Shaping a minibinder against a YafQ family toxin

This site on a bacterial YafQ family toxin, from a type II toxin-antitoxin system, poses a mixed chemical problem. Aromatic and aliphatic side chains lie between a lysine-rich helix and a loop bearing both charges, so a binder has to cover oily surface while accommodating the polar groups around it.

Target sequence: MYKIKILKGYKKQYKKLSVDNQMLVDNIVQKLANNERLEEKYQDHKLKGEYKDFRECHIKPDLLLVYQKQENLLILTCVSVGSHSDLFG

The starting minibinder, 73 residues long: MEPLSEKERRSLRALILIMLKSSHDPEDVVDYFLELSDAQRALMKEVLREQAPNSPRAQRFLKAVEEADAEEQ

Backbone model:
């Protein structure tokens, strides 16, 4: 459904994850690209303030995915993945 | 040349700020920059100039994209 766009910085972050965490991330990204609603446990939500066009979800309590869906273009951009301290810290 | 909408400006600004905070490297930022339109490139440089006084990473990003932009000339 959505075309997945991967920023190079995201790819470097992804490569640092364990294989198991990479598989979890891949599953969630595929669901988002298919426009599937994520289960409540993943706490998928909009970011605040000036970042409100972007979303984050909790693949694990300390494994966050930051992304944007551009519905008019059907593009899912994967921006960052990692721990809370790595992303916002 | 059509200007960026307010939503496009807000989204691009937010993305640049996220890239600064989340340790993207200057060379990766340049690859993204080179895919942008002229209007988007101008906004990206504007945002980086705004951030540069207080951010060594923004200074490095700005230098890299300005060099890439000049090289295309």
């Amino acid at each position: 459904m959505y075309k997945i766009k991967i920023l190079k910085g995201y790819k470097k972050q992804y490569k640092k994850l364990s294989v198991d965490n990479q598989m979890l991330v891949d599953n969630i990204v595929q669901k988002l690209a298919n426009n599937e609603r994520l289960e409540e446990k993943y706490q998928d939500h909009k970011l605040k303030g000036e970042y409100k066009d972007f979303r984050e979800c909790h693949i694990k309590p300390d494994l966050l995915l930051v992304y944007q869906k551009q519905e008019n273009l059907l593009i899912l951009t994967c921006v960052s993945v990692g721990s809370h301290s790595d992303l916002f810290g | 040349m059509e200007p960026l909408s307010e939503k496009e400006r807000r989204s691009l600004r937010a993305l640049i700020l996220i890239m600064l905070k989340s340790s993207h490297d200057p060379e990766d930022v340049v690859d993204y920059f080179l895919e942008l339109s002229d209007a988007q490139r101008a906004l990206m440089k504007e945002v980086l100039r705004e951030q540069a006084p207080n951010s060594p990473r923004a200074q490095r990003f700005l230098k890299a994209v300005e060099e890439a932009d000049a090289e295309e000339q």

All structures and changes in binding here are computed, and none has been checked by experiment. Each variant mutates the binder that is the running best, initially the starting design.

1. Arg13Tyr/Leu15Val alters the binder's first helix, where Arg13 forms a salt bridge with target Glu50 and Leu15 rests against target Phe54 and Val79. The pair is predicted to be strongly deleterious. No reliable bound arrangement emerges, so there are no new contacts to interpret.

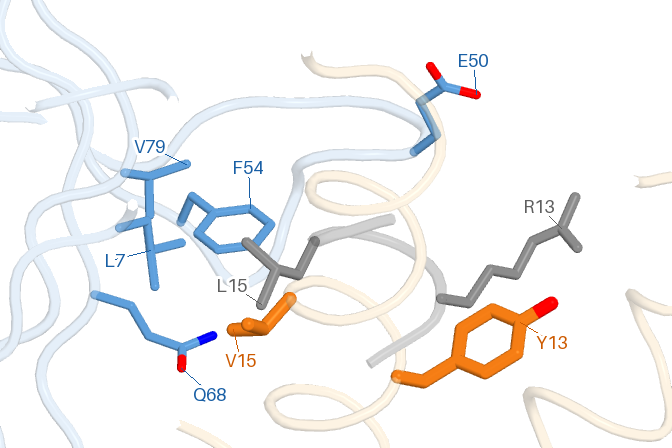
Arg13Tyr and Leu15Val, with old side chains gray, new ones orange, and target residues including Glu50, Phe54 and Val79 blue. Here and below, any dashes link polar atoms that lie close in one sampled model; the text goes by what most predictions agree on, which may be fewer bonds.

2. Ala14Gly/Tyr32Glu removes a first-helix methyl group lying against target Tyr51 and Phe54, and a second-helix ring that grazes target Lys5 and Leu7. The modelled interaction gets stronger, making this the running best. Gly14 makes little contact, while Glu32 meets target Leu7 and hydrogen bonds to the Lys8 backbone. That bond may explain the gain, though neither mutation is tested alone.

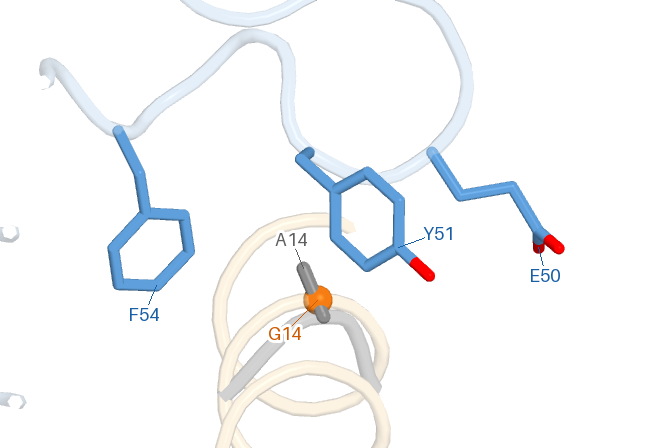
Ala14Gly beside target Glu50, Tyr51 and Phe54.

3. Arg10Ser/Lys21Ala shortens two first-helix residues: Arg10, which pairs with target Asp53 beside the like-charged Lys52, and Lys21, which touches target Phe88. The change is predicted to be neutral and is not kept. Ser10 scarcely reaches the target, and Ala21 contacts target Tyr51. Relief of charge repulsion may offset the lost salt bridge.

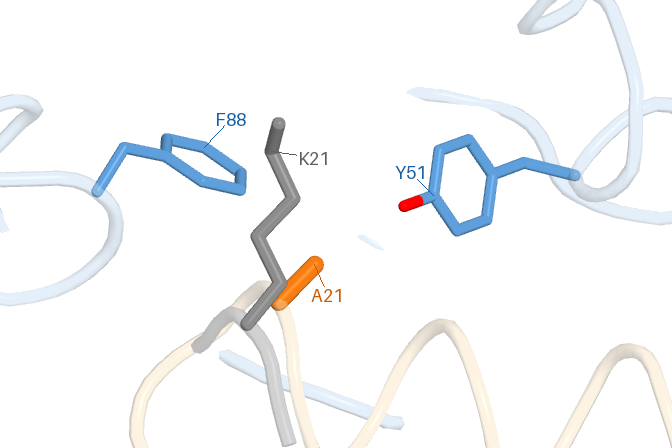
Lys21Ala with target Tyr51 and Phe88.

4. Leu17Asn/Asp28Ser replaces a leucine against target Glu50 and Tyr51, and a second-helix aspartate that touches target Lys8 and Gly9 and pairs with Lys12. The variant comes out level in the prediction and is set aside. Asn17 still reaches target Tyr51, and Ser28 target Lys8. Other binder acids near target Lys12 may make Asp28 dispensable.

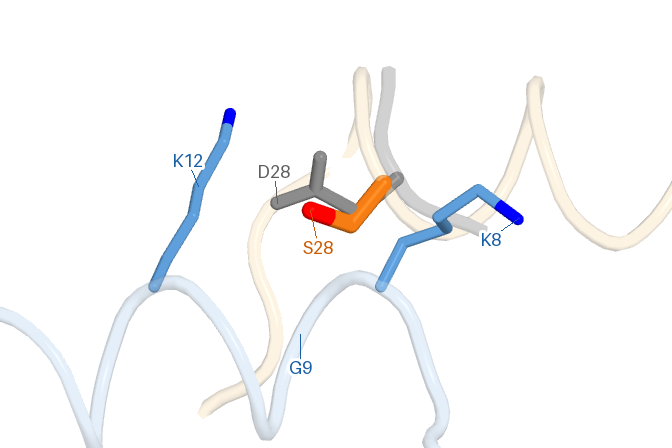
Asp28Ser near target Lys8, Gly9 and Lys12.

5. Gly14Arg/Leu17Arg puts arginines where Gly14 skims the target and Leu17 leans on target Glu50 and Tyr51. This is expected to hurt. Arg14 pairs with target Asp53 but approaches Lys52, and Arg17 pairs with target Glu50 as binder Arg13 loses that partner. The added charges probably compete for acids already engaged.

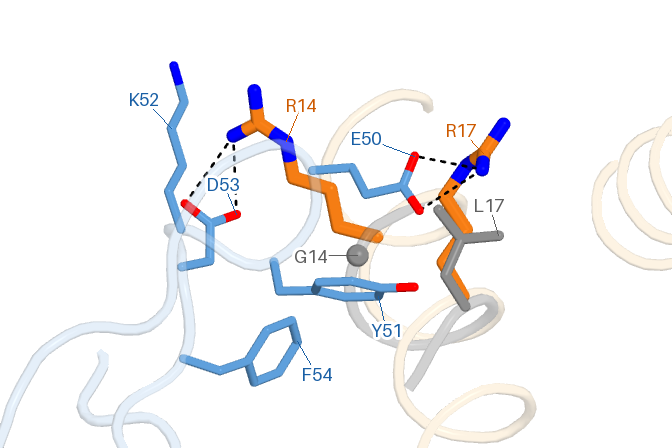
Gly14Arg and Leu17Arg along the target loop from Glu50 to Phe54.

6. Ser22Thr/His24Trp changes the end of the first helix and the following loop. Ser22 hydrogen bonds to target Gln13 and Ser80 and touches Leu87 and Phe88; His24 contacts target Leu7 and Gly9 and bonds to Ser80 and the Val79 backbone. The pair is predicted to stabilize the complex greatly and becomes the running best. Those hydrogen bonds persist, while Thr22 adds packing against target Ser80 and Trp24 against target Val79. Together, the larger side chains seem to fill space without sacrificing polar partners.

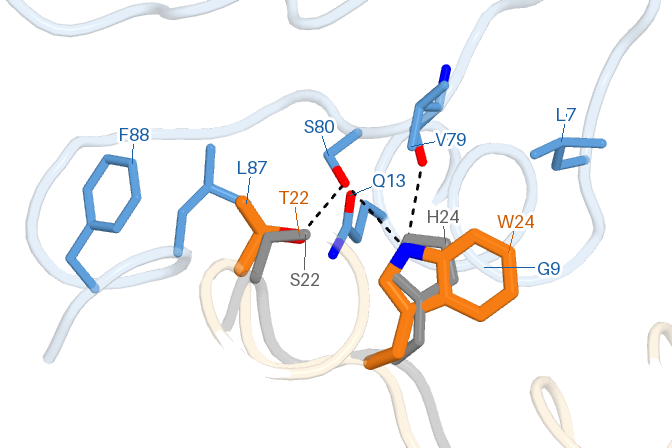
Ser22Thr and His24Trp among target Leu7, Gln13, Val79, Ser80 and Phe88.

7. Ser23Ile/Glu32Leu replaces a loop serine bonded to the target's Leu87 backbone and a glutamate that now engages both backbone and charge of target Lys8. The modelled interaction gets much weaker. Ile23 only brushes target Asp86 and Leu87, and Leu32 hardly meets target Leu7, apparently surrendering polar bonds for little packing.

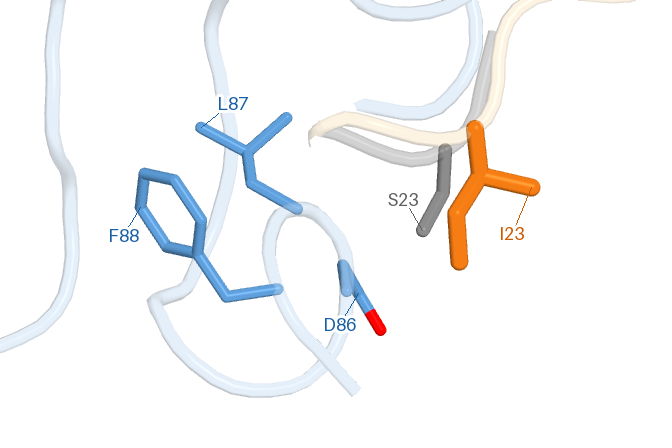
Ser23Ile beside target Asp86, Leu87 and Phe88.

8. Arg10His/Leu15Pro swaps the arginine paired with target Asp53 and the leucine nestled against target Leu7, Phe54 and Val79. It comes out far behind in the prediction. His10 merely grazes target Lys52, and Pro15 retains only target Phe54. Proline may also distort the helix.

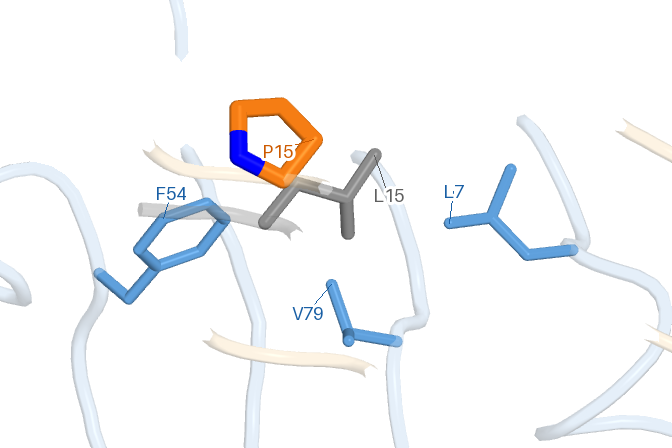
Leu15Pro facing target Leu7, Phe54 and Val79.

9. Arg13Phe/Glu35Tyr substitutes aromatics for residues that form salt bridges with target Glu50 and Lys8, respectively. The result is predicted to be deleterious. Phe13 lies against target Glu50 and Tyr35 finds no lasting partner, suggesting that rings poorly replace charge pairs here.

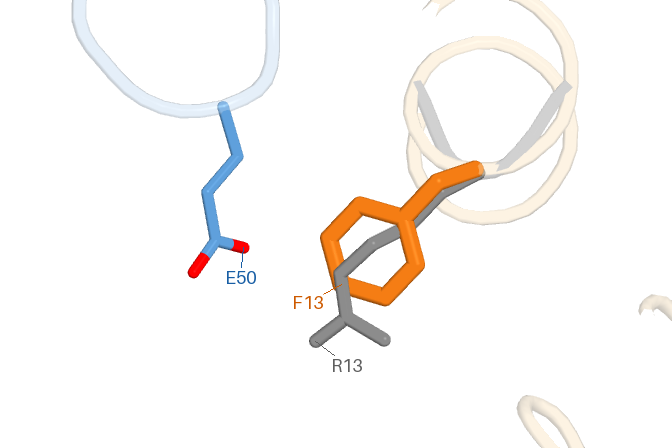
Arg13Phe next to target Glu50.

10. Ser5Thr/Glu27Asp alters a loop serine with no persistent target contact and shortens a second-helix acid paired with target Lys12. The modelled interaction is essentially unchanged, and the running best stays. Asp27 loses the salt bridge, perhaps cheaply because binder Asp25 and Asp28 share that lysine.

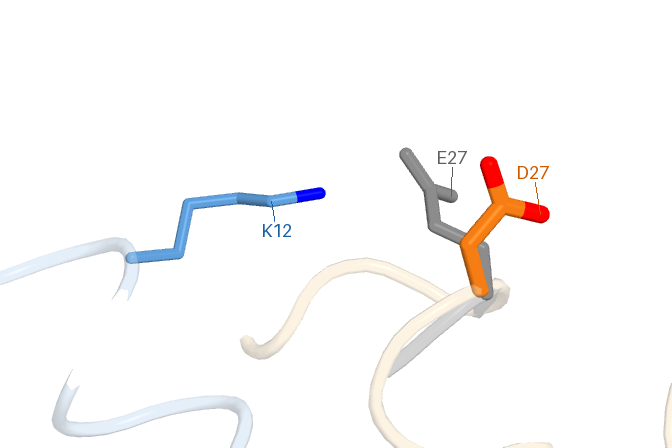
Glu27Asp near target Lys12.

11. Thr22Ser/Glu32Tyr reverts the threonine against target Ser80, Leu87 and Phe88, and the glutamate holding target Lys8. This is predicted to destabilize the complex severely. Ser22 keeps only target Leu87, Tyr32 keeps only target Leu7, and binder Ile18 leaves target Val66 and Val79. Lost hydrogen bonds and looser packing probably both contribute.

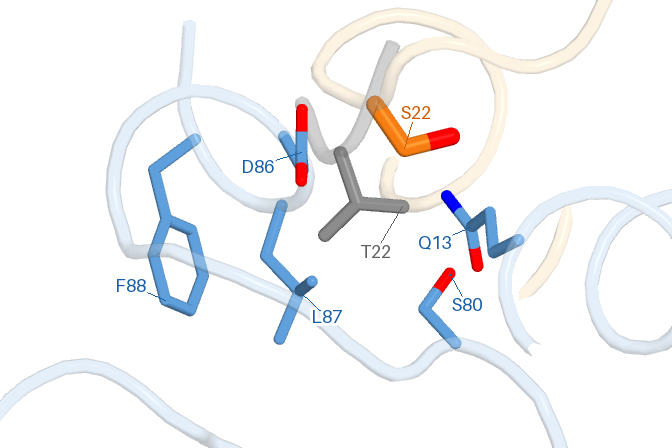
Thr22Ser with target Gln13, Ser80, Leu87 and Phe88.

12. Leu15Met/Leu17His exchanges the leucine on target Leu7, Phe54 and Val79 and the one on target Glu50 and Tyr51. The variant comes out behind in the prediction. Both replacements keep the same partners, so the contacts explain little, although binder Ser11 loses its hydrogen bond to target Asp53.

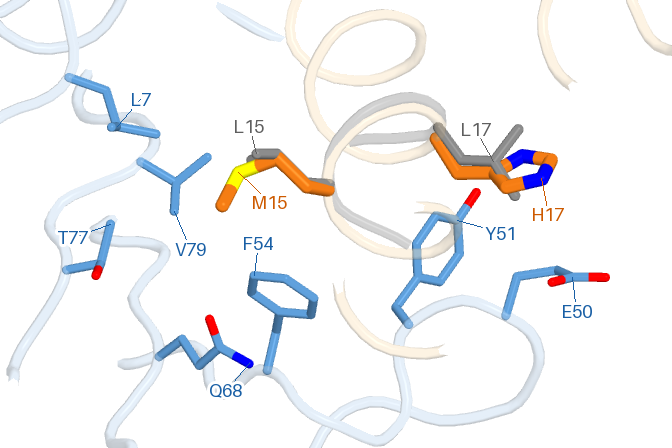
Leu15Met and Leu17His against target Leu7, Glu50, Tyr51, Phe54 and Val79.

13. Trp24His/Glu32Tyr reverts the tryptophan covering target Leu7, Gly9 and Val79, along with the glutamate at target Lys8. The pair is expected to hurt badly. His24 preserves the hydrogen bonds but not the packing against target Val79, and Tyr32 touches only target Leu7. Either the smaller ring or the missing acid could be responsible.

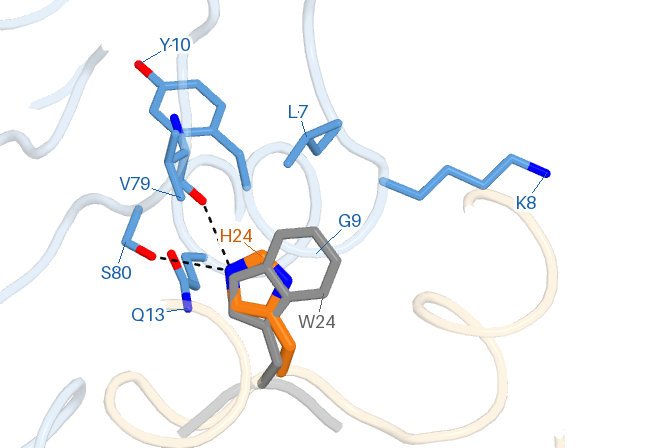
Trp24His among target Leu7, Gly9, Val79 and Ser80.

14. Arg10Gly/Leu15Val trims the arginine bridging to target Asp53 and the leucine spanning target Leu7, Phe54 and Val79. The modelled interaction weakens sharply. Gly10 loses touch with the target, and Val15 reaches only target Phe54. Since losing Arg10 is tolerated in variant 3, valine's short reach is the likelier cause, though glycine may also loosen the helix.

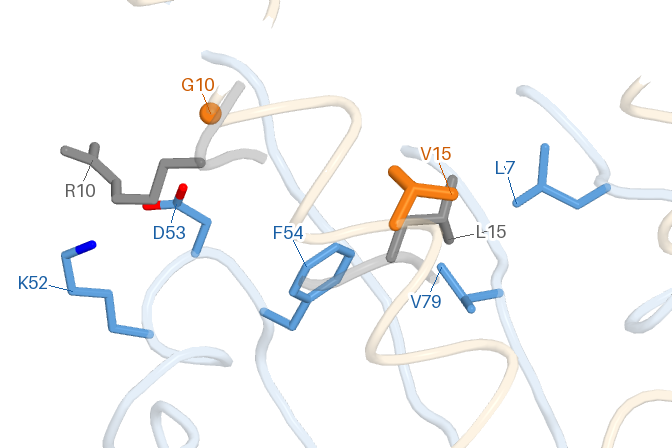
Arg10Gly and Leu15Val with target Leu7, Lys52, Asp53, Phe54 and Val79.

15. Ile18Trp/Lys21Arg enlarges a first-helix isoleucine seated among target Tyr51, Phe54, Val66 and Val79, and a lysine against target Tyr51 and Phe88. It is predicted to be highly deleterious. Arg21 keeps the same partners and Trp18 additionally reaches target Leu47, Ser80 and Phe88, but binder Leu15, Leu17 and Thr22 all lose contacts. The bulky ring may wedge its neighbours away.

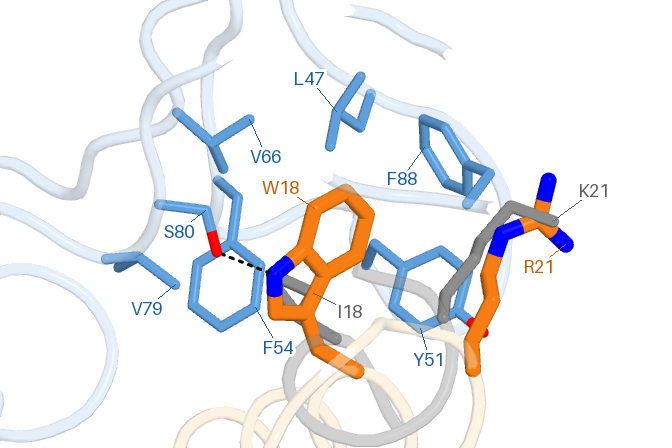
Ile18Trp and Lys21Arg amid target Leu47, Tyr51, Phe54, Val66 and Phe88.

16. Arg13Asn/Thr22Tyr changes the arginine paired with target Glu50 and the threonine bonded to target Ser80. The prediction is a less stable complex. Asn13 offers target Glu50 only a hydrogen bond, while Tyr22 reaches target Val66 and bonds to Glu56 instead of Ser80. These gains seemingly fail to repay the losses, which include binder Ser11's bond to target Asp53.

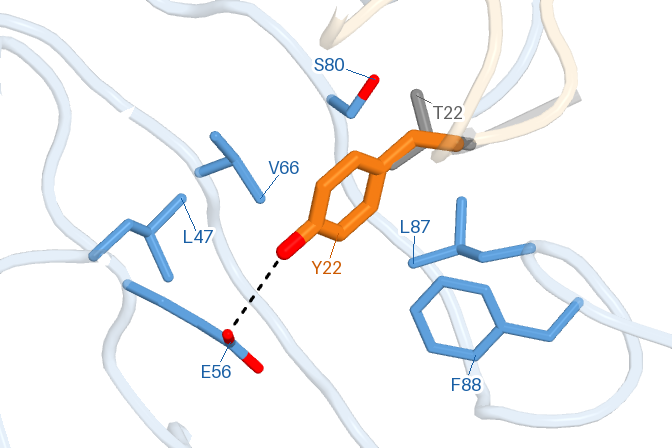
Thr22Tyr near target Glu56, Val66, Ser80 and Phe88.

17. Ser23Tyr/Trp24His alters the loop where serine bonds to the target's Leu87 backbone and tryptophan covers target Leu7, Gly9 and Val79. This variant falls far behind in the prediction. Tyr23 meets target Gly9 and the Tyr10 and Val79 backbones, while His24 shifts to the target's Asp86 backbone. Tyrosine appears to take over the tryptophan's site without reproducing its packing.

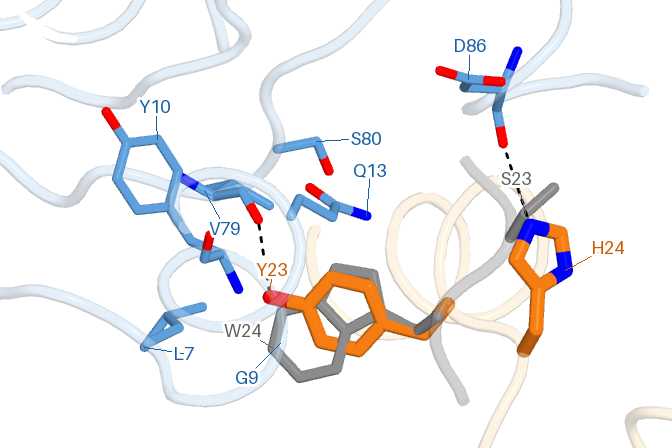
Ser23Tyr and Trp24His with target Gly9, Tyr10, Val79 and Asp86.

The overall best is variant 6, which carries Ala14Gly/Ser22Thr/His24Trp/Tyr32Glu and comes out far ahead of the start in the prediction.

Final sequence: MEPLSEKERRSLRGLILIMLKTSWDPEDVVDEFLELSDAQRALMKEVLREQAPNSPRAQRFLKAVEEADAEEQ

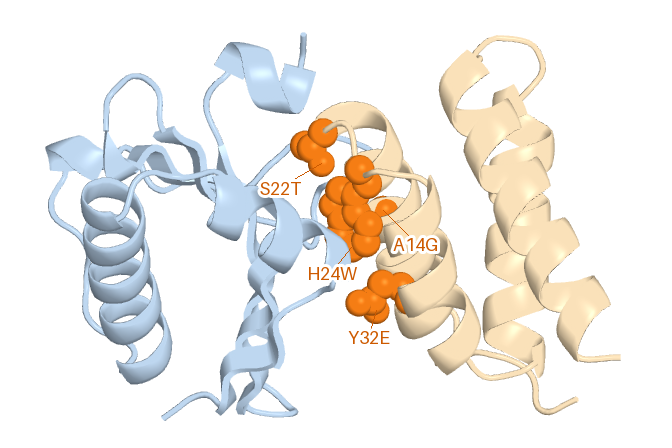
The final complex, with the target pale blue, the binder pale orange and side chains that differ from the start as orange spheres.

For this target, the predictions favor medium-sized aliphatic side chains at the centre, with binder Leu15 and Ile18 over target Phe54 and Val79. Beside them, they favor residues that combine packing with hydrogen bonds: Thr22 at target Ser80 and Trp24 at target Val79, with a small polar Ser23 between. At the edges they favor complementary charges, with binder Glu32 and Glu35 facing target Lys8 and binder Arg13 facing target Glu50. Binder positions 21, 27 and 28 appear to tolerate shorter side chains.

Because mutations come in pairs, these individual preferences are inferences. The predictions argue against valine or proline at binder position 15, large rings at 18, 22 or 23, extra arginines at 14 and 17, and uncharged replacements at 13 or 32. A side chain that gains contacts can still weaken the modelled complex when its neighbours lose theirs.